# Fitting a minibinder to ketopantoate reductase

The surface this binder covers has two parts: the edge of a strand, whose backbone offers hydrogen bonds, and a neighbouring hydrophobic patch on a helix. It belongs to ketopantoate reductase PanE/ApbA from Lactobacillales, and the sequence shown may be one domain.

Target: MRTLSYTVLGSGAMGLRFGLLLKEHLKAQVDFIDTWQEQVDTIQKQGDVYQSRDGKNRHLVPIDIYLPENYSGKPDVLIIFDK

Starting binder: FHLRVYFFKDDDDDDWDFGLLIFADGSVRYIFRADGTDEEEAPEDEREVAREIVEIARLVYSQ

Predicted structure:
Amino acid sequence: MRTLSYTVLGSGAMGLRFGLLLKEHLKAQVDFIDTWQEQVDTIQKQGDVYQSRDGKNRHLVPIDIYLPENYSGKPDVLIIFDK
Amino acid sequence: FHLRVYFFKDDDDDDWDFGLLIFADGSVRYIFRADGTDEEEAPEDEREVAREIVEIARLVYSQ
Repeated sequence: MRTLSYTVLGSGAMGLRFGLLLKEHLKAQVDFIDTWQEQVDTIQKQGDVYQSRDGKNRHLVPIDIYLPENYSGKPDVLIIFDK
Repeated sequence: FHLRVYFFKDDDDDDWDFGLLIFADGSVRYIFRADGTDEEEAPEDEREVAREIVEIARLVYSQ
């Protein structure tokens, strides 16, 4: 089984939702990057809540998130949420 | 208002070689770096992952 690493640029609601689905659905390794210091600090401490579509699977997921200057990884897949 | 996805080879190359744009209306456009690789020649596991990413994007967009 091949496990790919992902990096998601953006930790807004859609970015977090997408990354959580990657972790839970594909069993992927996922890092997040965001420029917003307060958001990064909050998510590093709290993680985020995954909830399946039918609502039957709900749990807290730790989130690996970094400011750009603290990130040095080299992912297989880079995902960018763009305006 | 779109998602950009880039796949990188497993070497030290900082440049992508294949990717996709996923739009909020659910449409998808594949993009390739001009290195002779196209969708038919991309590794099957990368293409399989791309299809999974599209499905995940659809879940997110369906709210």

The first strand of the 63-residue binder pairs with the target from Asp76 to Asp82, while its helix covers target Met14, Phe18, Leu21, Leu22 and Leu26. All structures and binding effects here are predicted by computer rather than measured. Each design modifies the current lead, initially the starting binder, and is compared with it.

## Val5 to Asn

Problem: What happens when binder Val5, in the pairing strand, becomes Asn?

Solution: The design ranks far worse and is dropped. Valine rests against target Ile79, whereas the mutant cannot be placed reliably. A polar amide probably suits this greasy site poorly, and asparagine also favors strands less.

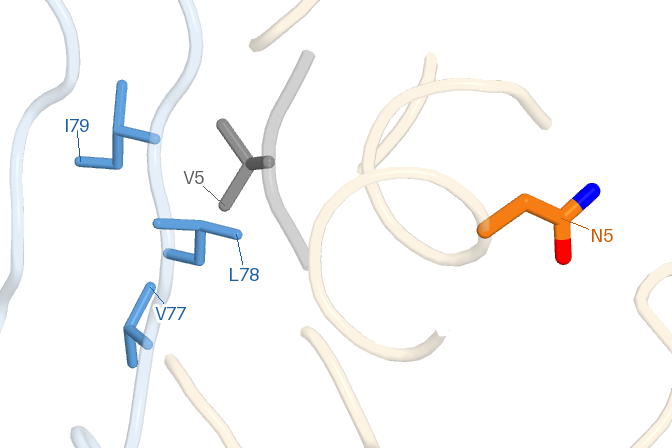
Val5 to Asn, overlaid on the earlier pose, with the old side chain gray, the new orange, and target Val77, Leu78 and Ile79 blue. Dashes in these pictures mark polar contacts in a single prediction; a bond that most other predictions lack is treated as absent in the text.

## Phe8 to Arg

Problem: Farther along that strand, how does Phe8 to Arg fare?

Solution: It ranks better and becomes the current lead. Arginine keeps the backbone hydrogen bond with target Asp76, leaves target Leu78 to binder Trp16, and lies against target Lys74 while bonding to the backbone of target Pro75. These new contacts may outweigh repulsion from the lysine.

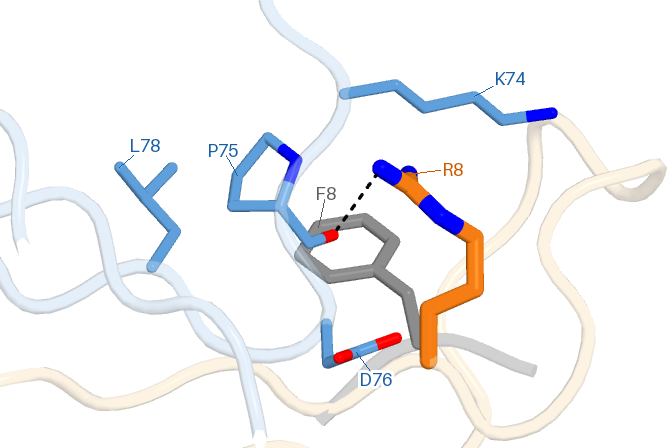
Phe8 to Arg beside target Lys74, Pro75, Asp76 and Leu78.

## Asp13 to Ala

Problem: Does Asp13 to Ala, in a binder loop, matter?

Solution: The ranking barely moves, so Asp13 stays. Aspartate only grazes target Lys74, and alanine makes a backbone hydrogen bond to it, apparently of little value.

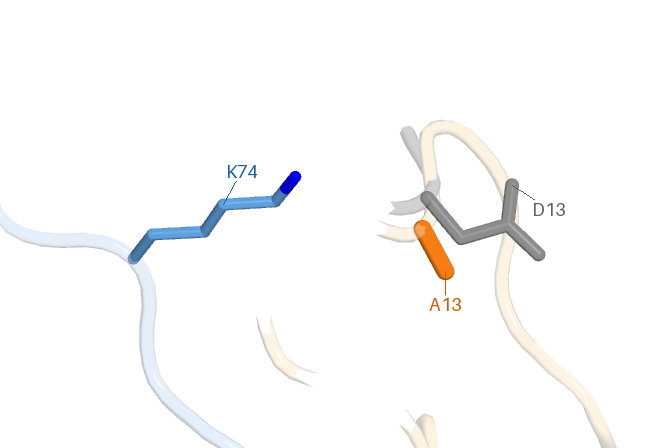
Asp13 to Ala near target Lys74.

## Val5 to Tyr

Problem: What if binder Val5 becomes Tyr?

Solution: This is a predicted loss, and valine remains. Tyrosine contacts target Val77 instead of Ile79, and binder Glu52 leaves target Leu26. Taken with the asparagine result, this suggests a site for a compact, hydrophobic strand former.

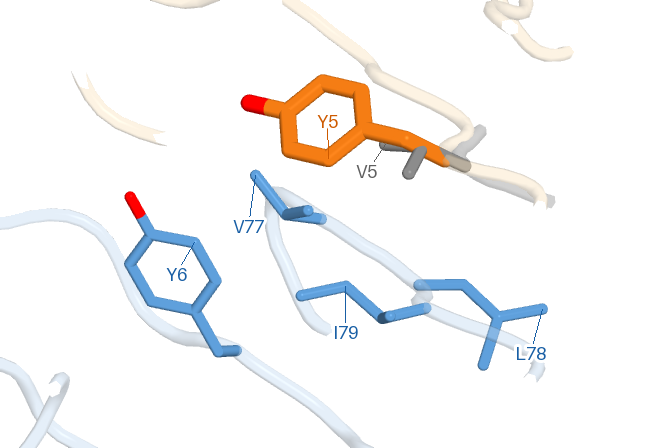
Val5 to Tyr among target Tyr6, Val77, Leu78 and Ile79.

## Arg4 to Lys

Problem: In the binder's pairing strand, what does Arg4 to Lys do?

Solution: It ranks about level and is not adopted. Lysine gives up packing against target Ile80 and Asp82 but preserves the backbone bond to the former and the salt bridge to the latter, which may be enough.

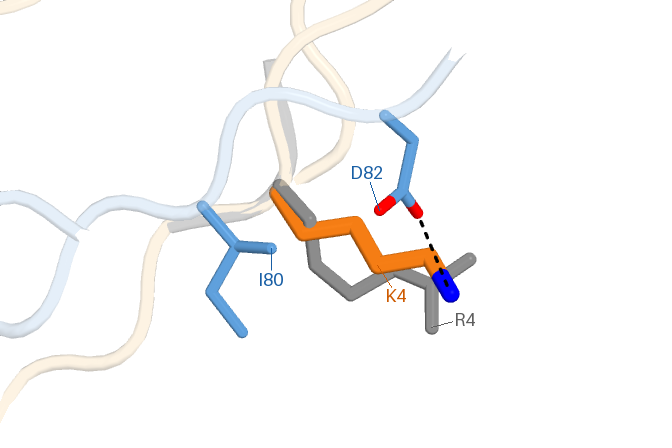
Arg4 to Lys with target Ile80 and Asp82.

## Leu59 to Ile

Problem: How does the binder's helix take Leu59 to Ile?

Solution: Little change is predicted, and leucine stays. Contact shifts from target His25 to target Leu21 and Arg53, seemingly an even trade between similar side chains.

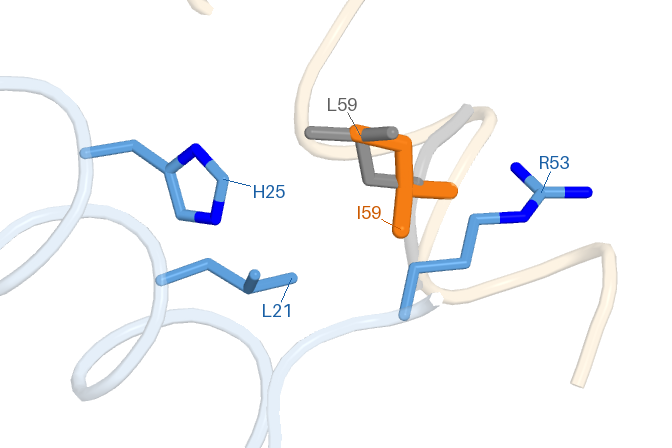
Leu59 to Ile near target Leu21, His25 and Arg53.

## Arg4 to Tyr, Arg8 to Trp, Asp12 to Tyr

Problem: What if binder Arg4 and Asp12 become Tyr, and Arg8 becomes Trp?

Solution: A large predicted loss rules out the set. Tyr4 cannot keep the salt bridge to target Asp82. Trp8 loses target Lys74 and Pro75 and takes over target Leu78 from binder Trp16, while Tyr12 in the loop finds no steady partner. Lost polar contacts are a plausible cause, but no single mutation can be blamed.

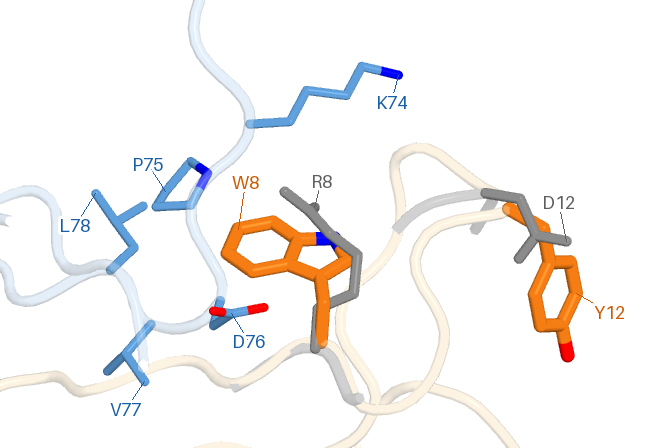
Arg8 to Trp and Asp12 to Tyr along target Lys74 through Leu78.

## Glu48 to Pro

Problem: What follows from Glu48 to Pro in the binder's helix?

Solution: A predicted gain makes this the current lead. Neither residue holds a steady contact with the target. Elsewhere, binder Arg8 and Leu59 gain packing against target Asp76 and Arg53 respectively, and binder Asp11 loses its bond to target Lys74. The contacts offer no clear explanation, though proline's rigidity might help position the helix.

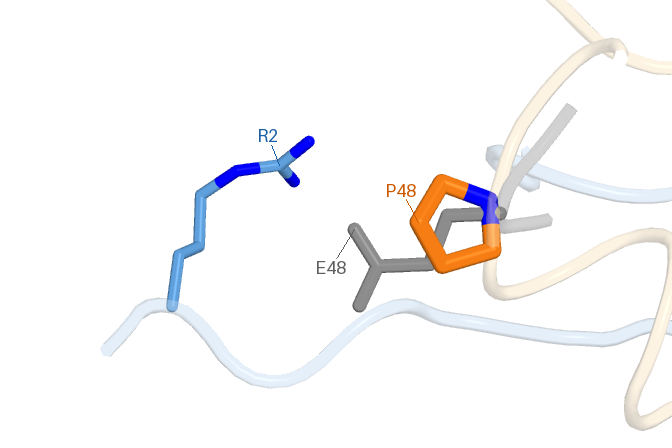
Glu48 to Pro with target Arg2.

## Trp16 to Tyr

Problem: How does Trp16 to Tyr, in a binder loop, compare?

Solution: It ranks worse, so tryptophan is kept. Tyrosine still meets target Leu78 and adds a hydrogen bond to the backbone of target Pro75. Perhaps the larger ring's hydrophobic cover is worth more than that bond.

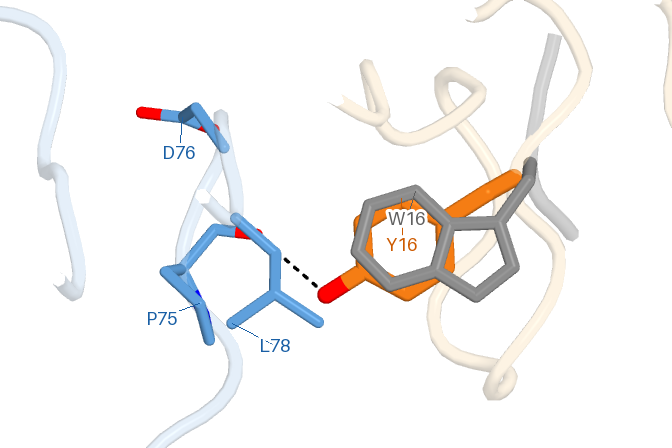
Trp16 to Tyr beside target Pro75, Asp76 and Leu78.

## Arg4 to Lys, Phe7 to Ser, Ile56 to Ala

Problem: What happens when the binder combines Arg4 to Lys, Phe7 to Ser and Ile56 to Ala?

Solution: The combination ranks far worse and is discarded, with no dependable binding arrangement predicted. In the current lead, strand residue Phe7 covers target Val77, and helix residue Ile56 nestles among target Phe18, Leu21, Leu22 and Leu26. Since Lys4 alone is neutral in an earlier design, shrinking one or both hydrophobic residues is the likelier cause.

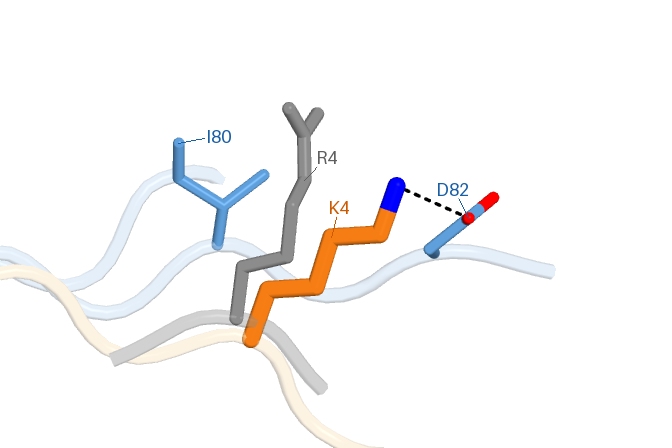
Arg4 to Lys beside target Ile80 and Asp82.

## Phe1 to Met, Leu3 to Ile, Tyr30 to Phe

Problem: Where does a binder with Phe1 to Met, Leu3 to Ile and Tyr30 to Phe land?

Solution: It ranks better, and all three mutations enter the current lead. At the chain's tip, Met1 keeps target Met14 but releases target Asp82. Ile3 meets target Phe18 and Phe81 as leucine does, and position 30, in the third strand, has no steady target contact either way. Isoleucine's preference for strands may help, but the contacts do not explain the gain and credit cannot be divided.

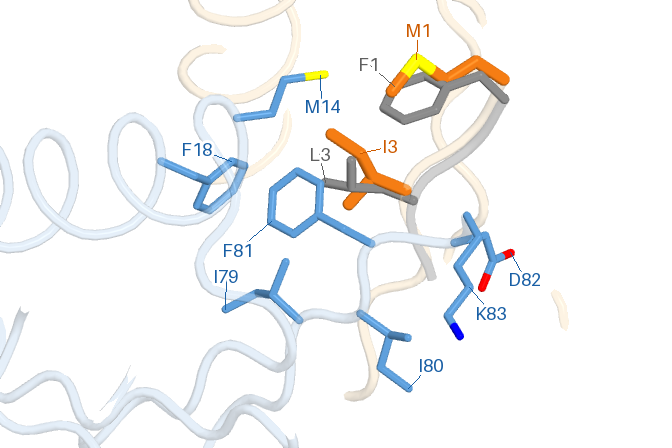
Leu3 to Ile and Phe1 to Met near target Met14, Phe18, Phe81 and Asp82.

## His2 to Glu

Problem: Early in the binder's pairing strand, what does His2 to Glu bring?

Solution: The ranking holds steady, and His2 stays. Its hydrogen bond to target Asp82 gives way to one between backbones, perhaps offset by bringing two negative charges together.

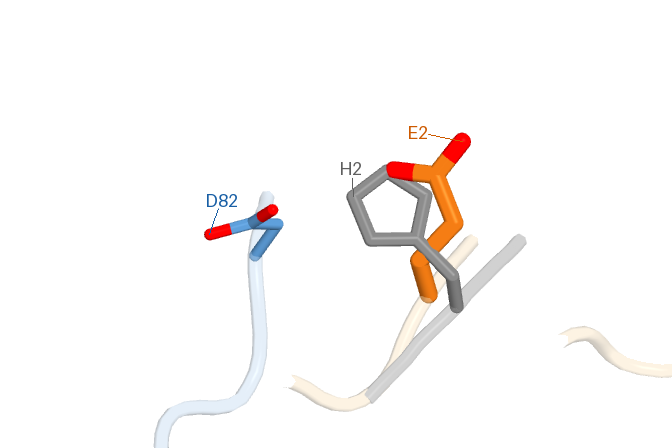
His2 to Glu beside target Asp82.

## Asp14 to Phe, Ile53 to Met, Val60 to Lys

Problem: What about Asp14 to Phe in the binder's loop, with Ile53 to Met and Val60 to Lys in its helix?

Solution: The predicted loss is large, and none is kept. Phe14 trades a salt bridge with target Lys74 for packing against target Pro75, Val77 and Leu78, and Met53 additionally reaches target Ile79. Lys60 leaves target Met14 and puts a positive charge near target Arg17. Poorer charge matching may be responsible, though the mutations are not tested separately.

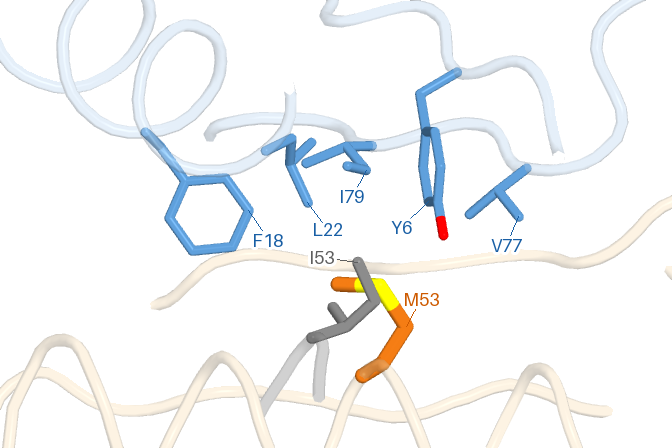
Ile53 to Met among target Tyr6, Phe18, Leu22, Val77 and Ile79.

## Asp12 to Glu

Problem: Does lengthening binder Asp12 to Glu change anything?

Solution: Hardly anything changes in rank, and aspartate remains. The loop's backbone hydrogen bond to target Lys74 disappears, suggesting it is dispensable.

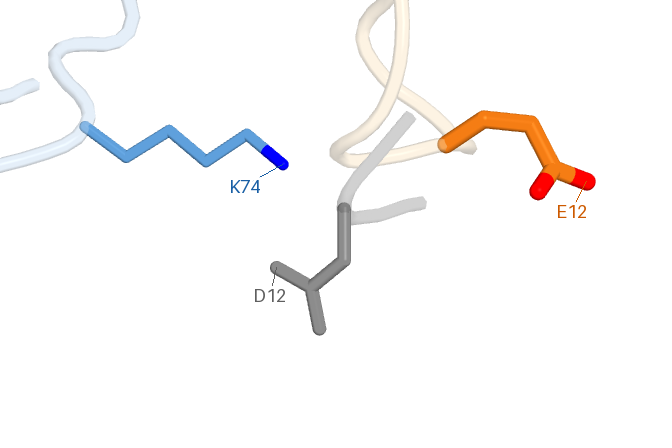
Asp12 to Glu near target Lys74.

## His2 to Lys

Problem: What if binder His2 becomes Lys?

Solution: The result is a near tie, leaving histidine in place. Like glutamate, lysine pairs its backbone with target Asp82, and it forms no salt bridge. Charge seems unimportant here.

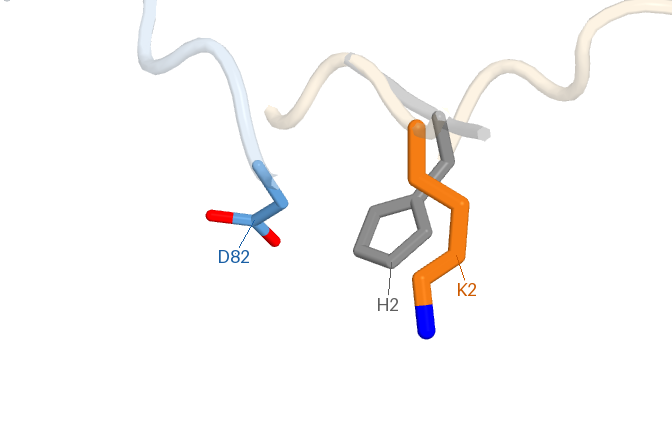
His2 to Lys beside target Asp82.

## Ala57 to Val, Leu59 to Phe, Ser62 to Asp

Problem: How does the binder's helix respond to Ala57 to Val, Leu59 to Phe and Ser62 to Asp?

Solution: This design ranks worse and is set aside. Val57 still touches target Phe18, Phe59 adds target Arg53, and position 62 stays without a steady partner. However, binder Ile3 loses target Phe18 and binder Ile56 loses target Leu22, so the combined bulk may disturb neighbouring packing.

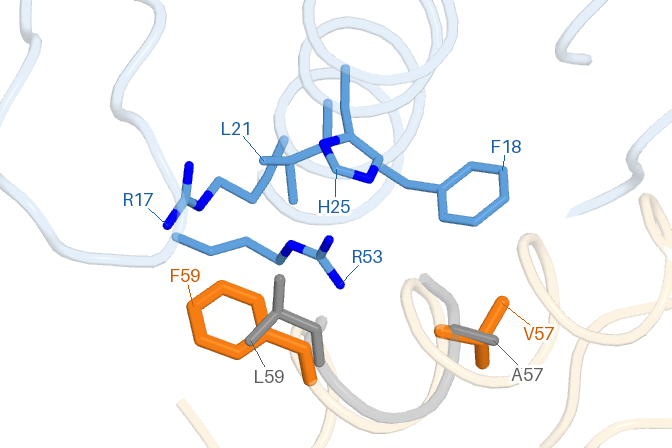
Leu59 to Phe and Ala57 to Val near target Phe18, Leu21 and Arg53.

## Asp13 to Glu

Problem: What is the effect of Asp13 to Glu in the binder's loop?

Solution: It ranks about the same and is not carried forward. Either acid merely brushes target Lys74, so extra reach appears to add nothing.

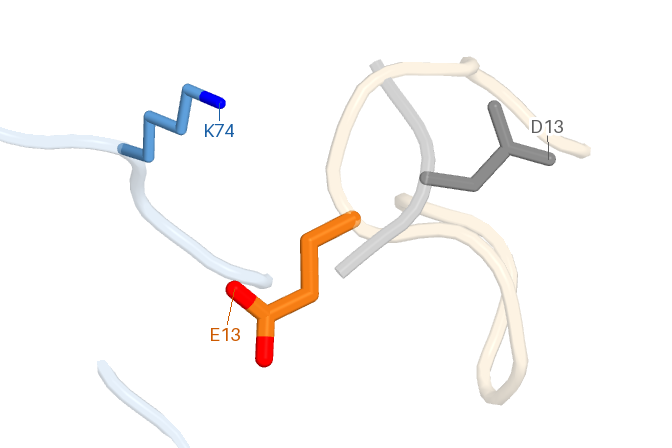
Asp13 to Glu near target Lys74.

## What the target wants

The best design overall carries Phe1 to Met, Leu3 to Ile, Phe8 to Arg, Tyr30 to Phe and Glu48 to Pro. It ranks far better than the start, with a confidently predicted interface.

Final binder: MHIRVYFRKDDDDDDWDFGLLIFADGSVRFIFRADGTDEEEAPEDERPVAREIVEIARLVYSQ

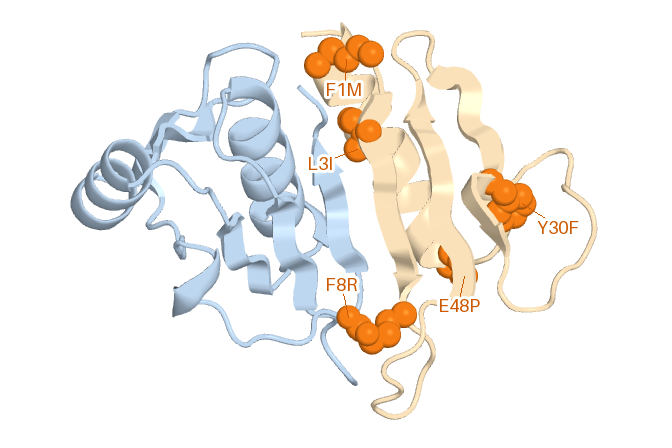
The final complex, with the target pale blue, the binder pale orange and the mutated side chains as orange spheres.

The predictions favor a binder strand paired with target Asp76, Leu78 and Ile80. It carries hydrophobic residues at positions 3 and 7, compact Val5 against target Ile79, a positive residue at 4 for target Asp82, and Arg8 reaching the backbone of target Pro75. Nearby, binder Trp16 covers target Leu78.

In the binder's helix, they favor Pro48 and hydrophobic side chains at 53, 56, 57 and 60 around target Phe18, although the evidence for those four comes from contacts and combined mutations. Binder positions 2, 12 and 13 tolerate the substitutions tried.

The predictions argue against polar or bulky residues at binder position 5 and a smaller ring at 16. Less certainly, they discourage shrinking Phe7 or Ile56, crowding the helix face, removing the salt bridges, or placing a positive charge beside target Arg17.